Designing a minibinder against a Tessaracoccus VOC family protein

A lone tryptophan, set in a strand, is the most distinctive residue of the binding site on this VOC family protein from Tessaracoccus. The site also includes a helical stretch rich in methionine, leucine and proline, along with several charged residues.

Target sequence: MRLTTTLWFATEAEQAAARYVEVFGGAAPQIHRGPDGSALVVEFTVLGCHFTAMNGARVAPSEAISFQVPCDTQEQIDTFSDALIGEAGEQQACGWLRDQFGISWQILPAELPTLMADPDWGPHVMKELLTMRRIELRRLLAAGHVE

Starting binder sequence: GLSMREKYYIGNPMLVNLARLFDKREKLGGEEDEELDKAIKSLKKDIKKFMKDVAKESGSDEYKDDVDEFVAQ

Co-folded model of the target and the binder:
Amino acid sequence: MRLTTTLWFATEAEQAAARYVEVFGGAAPQIHRGPDGSALVVEFTVLGCHFTAMNGARVAPSEAISFQVPCDTQEQIDTFSDALIGEAGEQQACGWLRDQFGISWQILPAELPTLMADPDWGPHVMKELLTMRRIELRRLLAAGHVE
Amino acid sequence: GLSMREKYYIGNPMLVNLARLFDKREKLGGEEDEELDKAIKSLKKDIKKFMKDVAKESGSDEYKDDVDEFVAQ
Repeated sequence: MRLTTTLWFATEAEQAAARYVEVFGGAAPQIHRGPDGSALVVEFTVLGCHFTAMNGARVAPSEAISFQVPCDTQEQIDTFSDALIGEAGEQQACGWLRDQFGISWQILPAELPTLMADPDWGPHVMKELLTMRRIELRRLLAAGHVE
Repeated sequence: GLSMREKYYIGNPMLVNLARLFDKREKLGGEEDEELDKAIKSLKKDIKKFMKDVAKESGSDEYKDDVDEFVAQ
């Protein structure tokens, strides 16, 4: 048994699914089209998670839901963030971003929970994180006294 | 007392969430947003209570000044 997440867009379901697969990898989205050729339902899998994208939304996505992507390197952080933001998205605090389709993500170092849990250096790591929009791994490692 | 796990799962998320709300306020450029103002005020109150509990439990307020400075924004 598995959970499938439905993303509901105004018109961008096909474009969003294609972009997420391009960014994170995976098989091409499976598109179910209507008689006029429009995409009715788009199925895709990224990062081991199953999604359905649909059009017709008259509400914007809520930032109360976000997807966290743990990264190993600054290059991954920068690449994923830039690709998701595109031209219409927006970098936010502490690694959060609103992507070009309105979906919320946090692009963060995989090491962050461990760094913040350190009894001696965790508060310093937190202080650095609170000043950041896009996360800079080098600064967090330095604050955590990790080489 | 509060473990590092409790600090990580309770205290740190509150500060991060406040940073996210501050970012939203900055983007408004001074425009009023009653719901955002209420959310900020409520979260500041929760953080202040949590930090009092941490200081009381640990007998130390070393972290408090940095948190108070951030919360005051």

Every structure and effect described here is predicted, and none rests on a binding measurement. The 73-residue binder meets the target with its first and third helices. Each trial makes substitutions in the working design, meaning the best binder so far, and is compared with it.

1. Problem: In the binder's first helix, Leu15 rests against target Met126 and Leu130, and Lys24 forms a salt bridge with target Glu63. What do Leu15Glu and Lys24His do together? Solution: Predicted affinity decreases sharply, and the starting design stays. The variant cannot be placed reliably on the target. Putting a carboxylate against nonpolar side chains is probably costly, as is weakening a salt bridge, but the two effects cannot be separated.

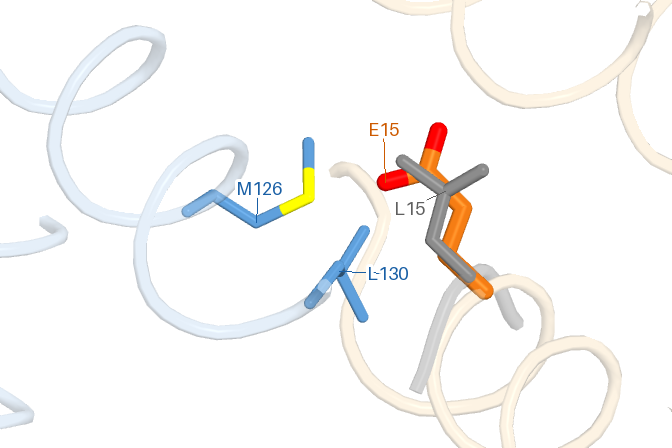
Leu15Glu beside target Met126 and Leu130, with the old side chain in gray, the new one in orange and target residues in blue. Here and below, any dashes link polar atoms that lie close in one sampled model; the discussion ignores those that don't recur across predictions.

2. Problem: Binder Pro13, in the first helix, has no lasting target contact, while Leu15 touches target Met126 and Leu130. How do Pro13Met and Leu15Phe fare? Solution: Predicted affinity increases, and both enter the working design. Met13 reaches target Met116, and Phe15 keeps the leucine's partners. Binder Tyr9 now meets target Pro113, while binder Asn12 and Asp23 gain hydrogen bonds to the target backbone at Met116 and Ala93, respectively. Removing a proline may let the helix settle better, though neither substitution can be credited alone.

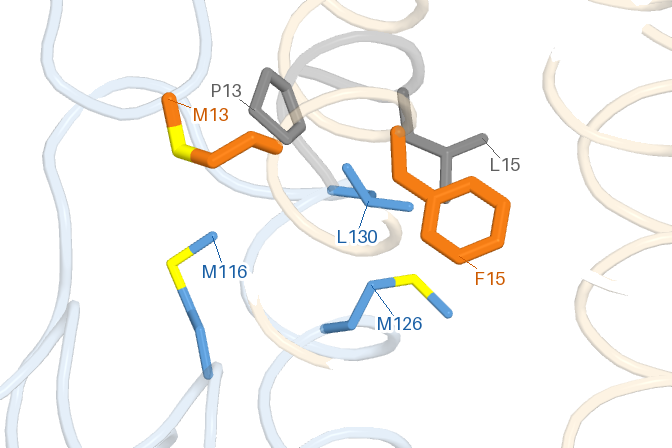
Leu15Phe and Pro13Met with target Met116, Met126 and Leu130.

3. Problem: Binder Tyr9, in the first helix, lies against target Pro113 and Ala117. What follows from Tyr9Met? Solution: There is a large decrease in predicted affinity, so Tyr9 stays. No dependable bound arrangement emerges. A flat, rigid ring probably covers these small target residues in a way that a flexible chain cannot.

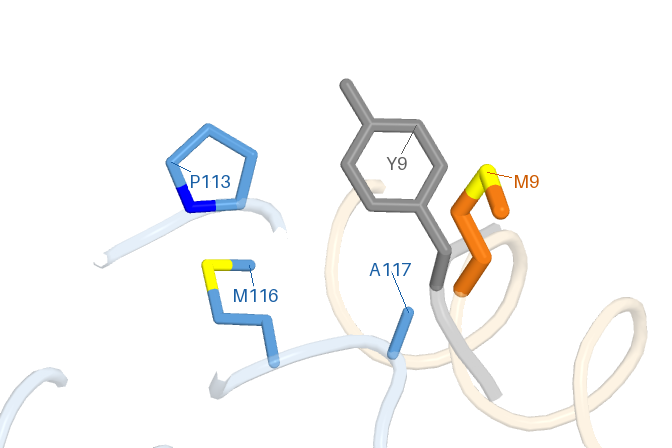
Tyr9Met with target Pro113, Met116 and Ala117.

4. Problem: Further along that helix, binder Arg20 leans on the target's tryptophan, Trp96. What is the effect of Arg20Phe? Solution: Predicted affinity decreases steeply, and Arg20 is retained. The binder's position becomes uncertain, leaving no new contacts to interpret. Arginine's flat, charged guanidinium group can interact favorably with a tryptophan ring, and a nonpolar ring may be no replacement for it here.

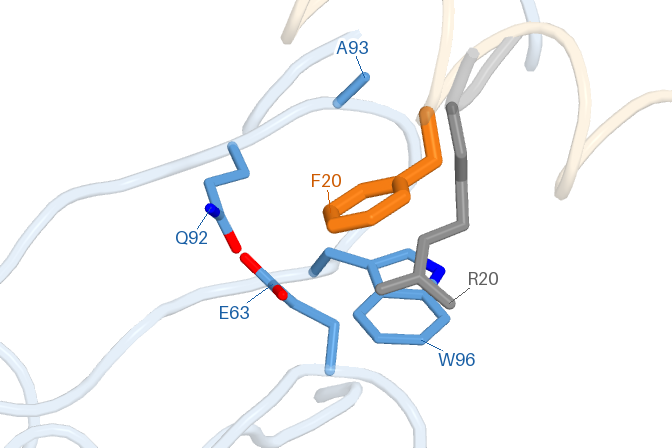
Arg20Phe with target Glu63, Gln92, Ala93 and Trp96.

5. Problem: Binder Val16, in the first helix, touches target Cys94 and Trp96. What happens with Val16Ile? Solution: The substitution increases predicted affinity and is carried forward. Ile16 keeps both partners and also reaches target Met116 and Leu129. Elsewhere, binder Tyr8 meets target Pro123 and binder Asp66 meets target Lys127, although binder Lys27 approaches the similarly charged target Arg133. The extra carbon plausibly fills nonpolar space while preserving valine's branched shape.

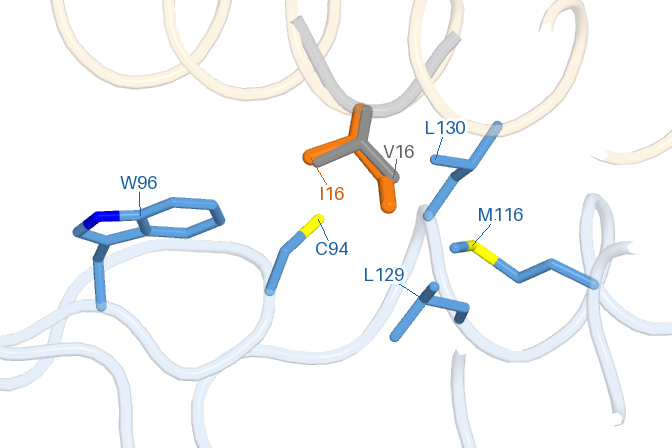
Val16Ile with target Cys94, Trp96, Met116, Leu129 and Leu130.

6. Problem: Early in the first helix, binder Arg5 contacts target Ala117 and Pro119, and binder Tyr9 covers target Pro113, Met116 and Ala117. What comes of Arg5Gln with Tyr9Ile? Solution: Predicted affinity decreases greatly, and neither is kept. Gln5 retains only target Ala117, which Ile9 merely grazes. Binder Tyr8 and Met13 lose contacts too, and Asp23 loses its hydrogen bond to the target backbone, although binder Arg20 gains a salt bridge to target Glu63. Given Tyr9Met, loss of the ring is a likely contributor.

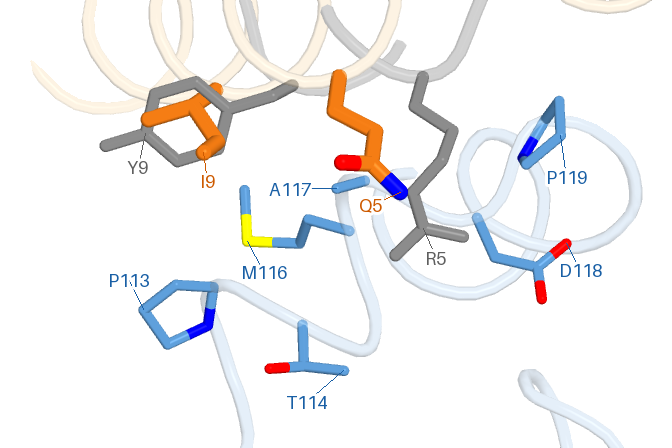
Arg5Gln and Tyr9Ile with target Pro113, Met116, Ala117 and Pro119.

7. Problem: Binder Arg20 lies against target Trp96, and binder Asp66, in the third helix, against target Lys127. How does the design respond to Arg20Met and Asp66Trp? Solution: The pair brings a large decrease in predicted affinity and is dropped. Met20 touches target Gln92, Ala93 and Trp96, and Trp66 touches target Lys127 and Leu130. However, binder Ile16 leaves target Trp96, and binder Asp23 loses its hydrogen bond to target Ala93. As with Arg20Phe, removing arginine may be the cost, though the bulky tryptophan could contribute.

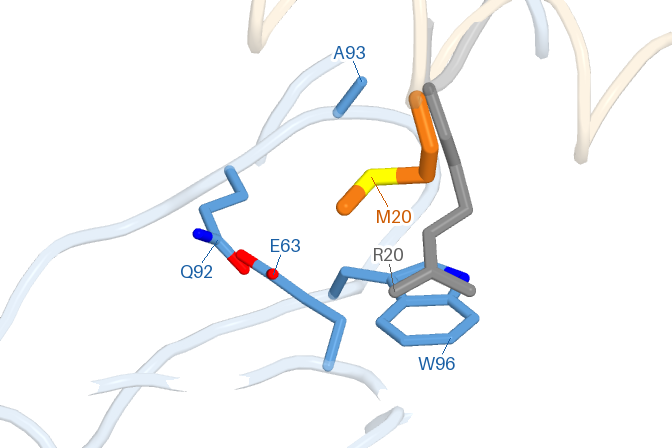
Arg20Met with target Glu63, Gln92, Ala93 and Trp96.

8. Problem: Binder Arg20 contacts target Trp96, while binder Tyr63, in the third helix, contacts target Pro123 and Met126. What do Arg20Lys and Tyr63Val produce? Solution: Predicted affinity decreases markedly, leaving the working design as it is. The variant finds no convincing placement on the target. Lysine keeps the charge but lacks the guanidinium group, and valine has much less reach than tyrosine, so either could be responsible.

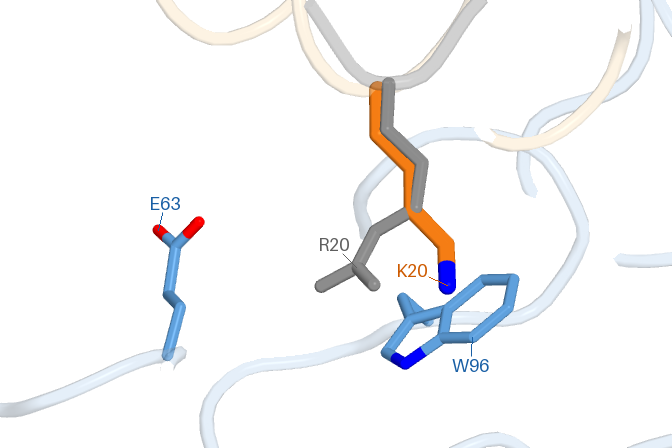
Arg20Lys, laid onto the earlier design's pose, with target Glu63 and Trp96.

9. Problem: Binder Phe15 sits against target Met126 and Leu130, and binder Asp66 against target Lys127. What results from Phe15Leu and Asp66Phe? Solution: Together they increase predicted affinity, and both are adopted. The restored Leu15 touches target Leu130, while Phe66 spans target Met126, Lys127 and Leu130. The ring probably suits this largely nonpolar helical surface, including the lysine's hydrocarbon stem, and the smaller leucine may leave it room. Their separate contributions are unresolved in this trial.

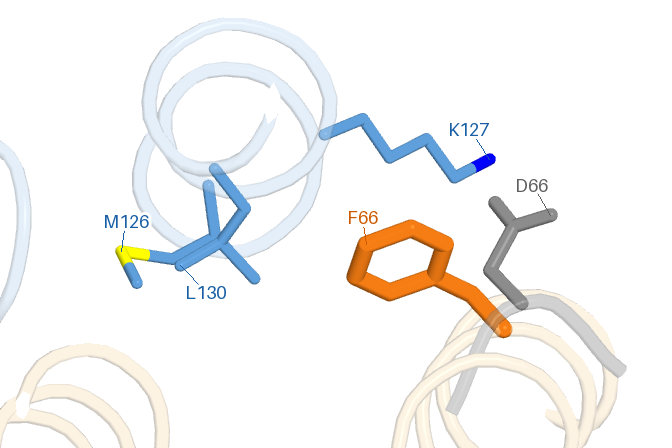
Asp66Phe with target Met126, Lys127 and Leu130.

10. Problem: Binder Tyr8, in the first helix, nestles against target Ala117, Pro119 and Pro123, and binder Tyr63 also touches that last proline. What is the outcome of Tyr8Trp with Tyr63Arg? Solution: A steep decrease in predicted affinity follows, so both tyrosines remain. Trp8 only skims target Met116, Ala117 and Pro119. Arg63 still reaches target Pro123, but binder Phe66 loses target Met126. The larger ring, the new charge or both may disturb the fit around the prolines.

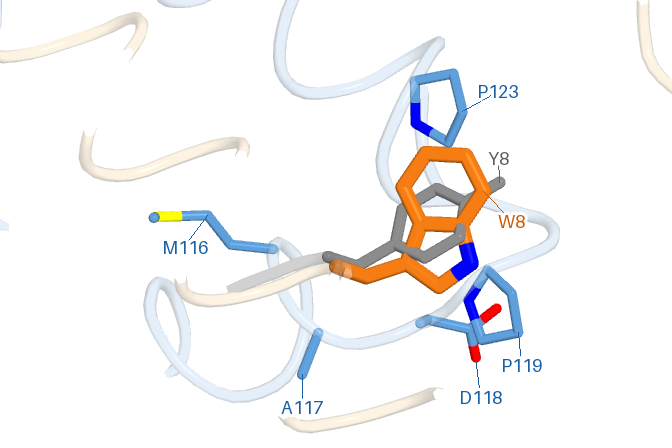
Tyr8Trp with target Met116, Ala117, Pro119 and Pro123.

11. Problem: Binder Asn12, in the first helix, hydrogen-bonds to the backbone of target Met116 and touches both that residue and target Met126. What does Asn12Leu do? Solution: It decreases predicted affinity sharply and is discarded. Leu12 contacts both methionines and adds target Leu129, but its side chain cannot form the hydrogen bond. Binder Tyr8 slips off target Ala117 and Pro119, and binder Tyr9 off target Pro113. The bond probably holds this part of the helix in register, which added nonpolar contact does not make up for.

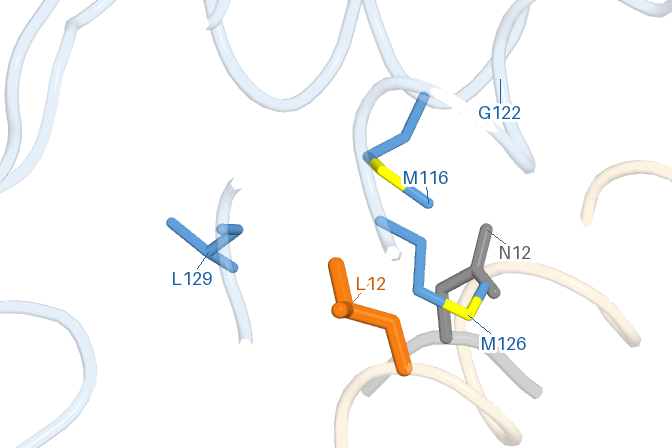
Asn12Leu with target Met116, Gly122, Met126 and Leu129.

12. Problem: Binder Ile16 now contacts target Cys94, Trp96, Met116, Met126 and Leu129, whereas binder Val54, in the second helix, has no consistent target contact. Where do Ile16Val and Val54Ile lead? Solution: Predicted affinity increases, and the working design takes both. Val16 touches only target Cys94 and Trp96, and Ile54 stays off the interface. Binder Tyr63 gains target Met126 as binder Phe66 loses it. The contacts do not explain the gain, especially since isoleucine was favored earlier at position 16. Ile54 might improve the binder's internal packing, but it is not tested alone.

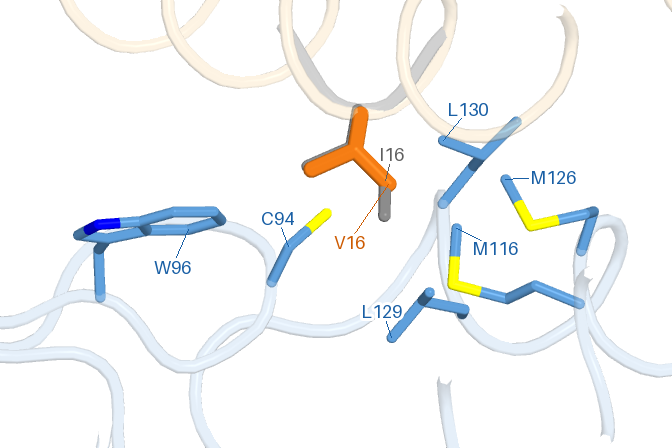
Ile16Val with target Cys94, Trp96, Met116, Met126 and Leu129.

13. Problem: Binder Tyr8 touches target Ala117, Pro119 and Pro123, and binder Leu15 touches target Met126 and Leu130. How do Tyr8Trp and Leu15Tyr perform? Solution: Predicted affinity decreases by a wide margin, and both are set aside. Trp8 keeps the tyrosine's partners this time, but Tyr15 holds only target Leu130. Binder Tyr63 also loses target Met126, and binder Arg5 loses target Pro119. Extra bulk at either position may push neighboring side chains out of contact.

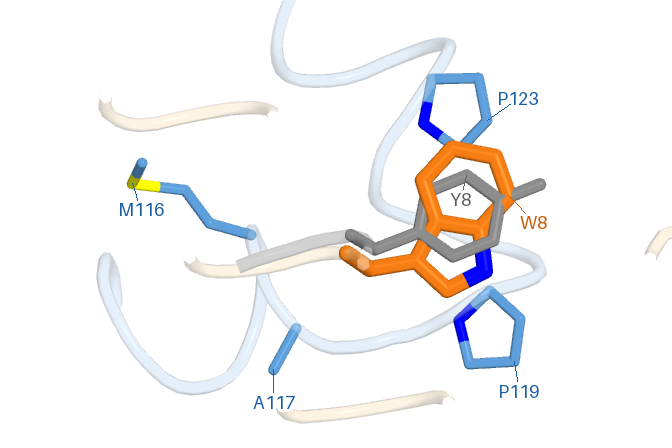
Tyr8Trp with target Met116, Ala117, Pro119 and Pro123.

14. Problem: Binder Leu15 meets target Met126 and Leu130. In the same helix, Asp23 touches target Ala93, hydrogen-bonds to its backbone and forms a salt bridge with target Arg133. What happens with Leu15Phe and Asp23Met? Solution: The result is a large decrease in predicted affinity, and neither is retained. No trustworthy model of the complex emerges. Methionine cannot reproduce aspartate's polar interactions, which is a likely cost, though the phenylalanine may also contribute.

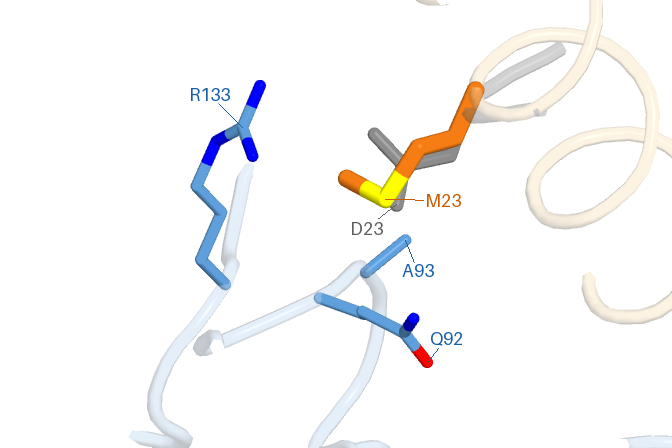
Asp23Met with target Gln92, Ala93 and Arg133.

15. Problem: Binder Arg5 touches target Ala117 and Pro119 and forms a salt bridge with target Asp118, while binder Val16 contacts target Cys94 and Trp96. What do Arg5Gln and Val16Met bring? Solution: Predicted affinity is essentially unchanged, so the working design stands. Gln5 keeps only target Pro119, while Met16 adds target Met116 and Leu129. Binder Arg20 gains a hydrogen bond to the backbone of target Glu63, and binder Leu15 loses target Met126. Gains and losses may cancel, or both substitutions may matter little.

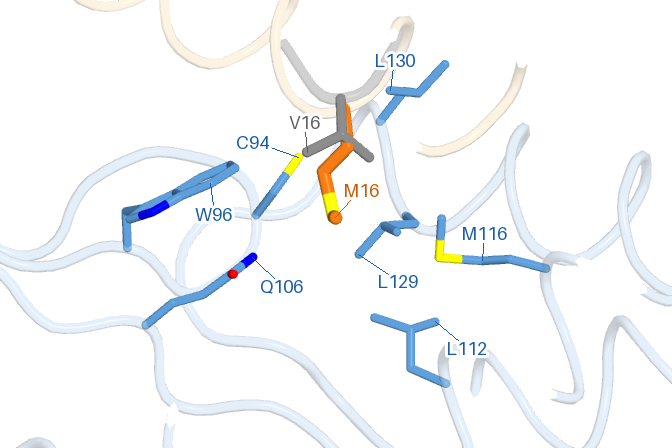
Val16Met with target Cys94, Trp96, Met116 and Leu129.

16. Problem: Binder Leu15 lies against target Met126 and Leu130. What does Leu15Phe do on its own? Solution: Predicted affinity decreases strongly, and leucine stays. Phe15 touches only target Leu130, while binder Tyr8 loses target Pro123 and binder Tyr63 loses target Met126. The same substitution accompanied a gain in trial 2, when binder position 66 held aspartate. With Phe66 now on the same patch, another ring may cause crowding; alternatively, Pro13Met may have masked a cost earlier.

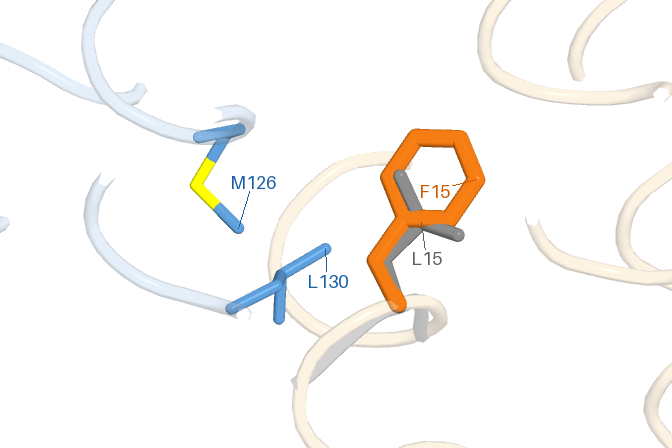
Leu15Phe with target Met126 and Leu130.

17. Problem: Binder Phe70, in the third helix, rests on target Leu130. What is the effect of Phe70Tyr? Solution: Predicted affinity holds about level, and Phe70 is kept. Tyr70 touches the same leucine, which suggests that the ring provides the contact and the added hydroxyl makes little difference.

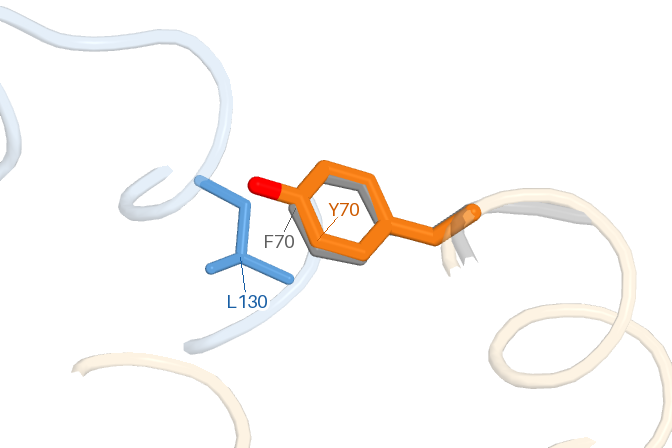
Phe70Tyr with target Leu130.

The best design overall is the one from trial 12, which differs from the start by Pro13Met, Val54Ile and Asp66Phe. Its predicted affinity is far higher than that of the starting binder, and its interface is modelled with confidence.

Final binder sequence: GLSMREKYYIGNMMLVNLARLFDKREKLGGEEDEELDKAIKSLKKDIKKFMKDIAKESGSDEYKDFVDEFVAQ

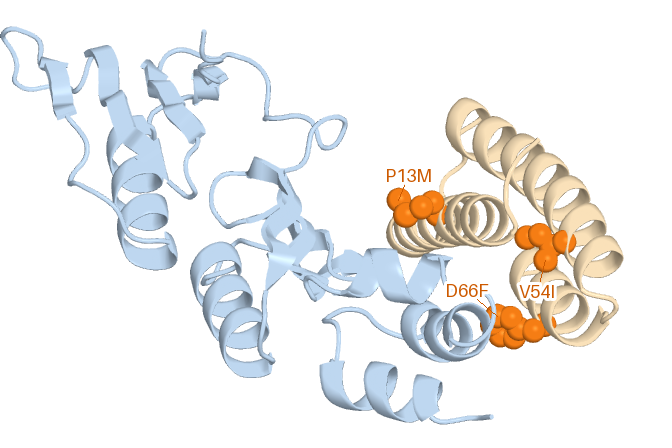
The whole final complex, with the target in pale blue, the binder in pale orange and the side chains that differ from the start as orange spheres.

The predictions favor a binder whose first helix carries most of the interface, mixing nonpolar contacts with specific polar ones. Tyrosines at binder positions 8 and 9 cover the target's prolines and Ala117, Asn12 bonds to the backbone of target Met116, and Met13 lies against that same residue. Further along, binder Arg20 meets target Trp96, and binder Asp23 engages target Ala93 and Arg133. Binder Arg5, Lys24 and Lys27 pair with target Asp118, Glu63 and Glu90, respectively, although no trial isolates the value of these salt bridges.

Around target Met126, Lys127 and Leu130, the favored combination is leucine at binder position 15 with aromatic residues from the third helix: Tyr63, Phe66 and either phenylalanine or tyrosine at 70. Binder position 16 suits a nonpolar side chain, with valine, isoleucine and methionine each accommodated in some setting.

The clearest things to avoid are removing the ring at binder position 9, trading Asn12 or Arg20 for a nonpolar residue, and placing a ring at 15 alongside Phe66. Tryptophan at 8, glutamate at 15 and replacements of Asp23 or Tyr63 also look unfavorable, though they appear only in paired substitutions. On this target, a side chain that touches more residues can still lower predicted affinity when it gives up a hydrogen bond or displaces its neighbors.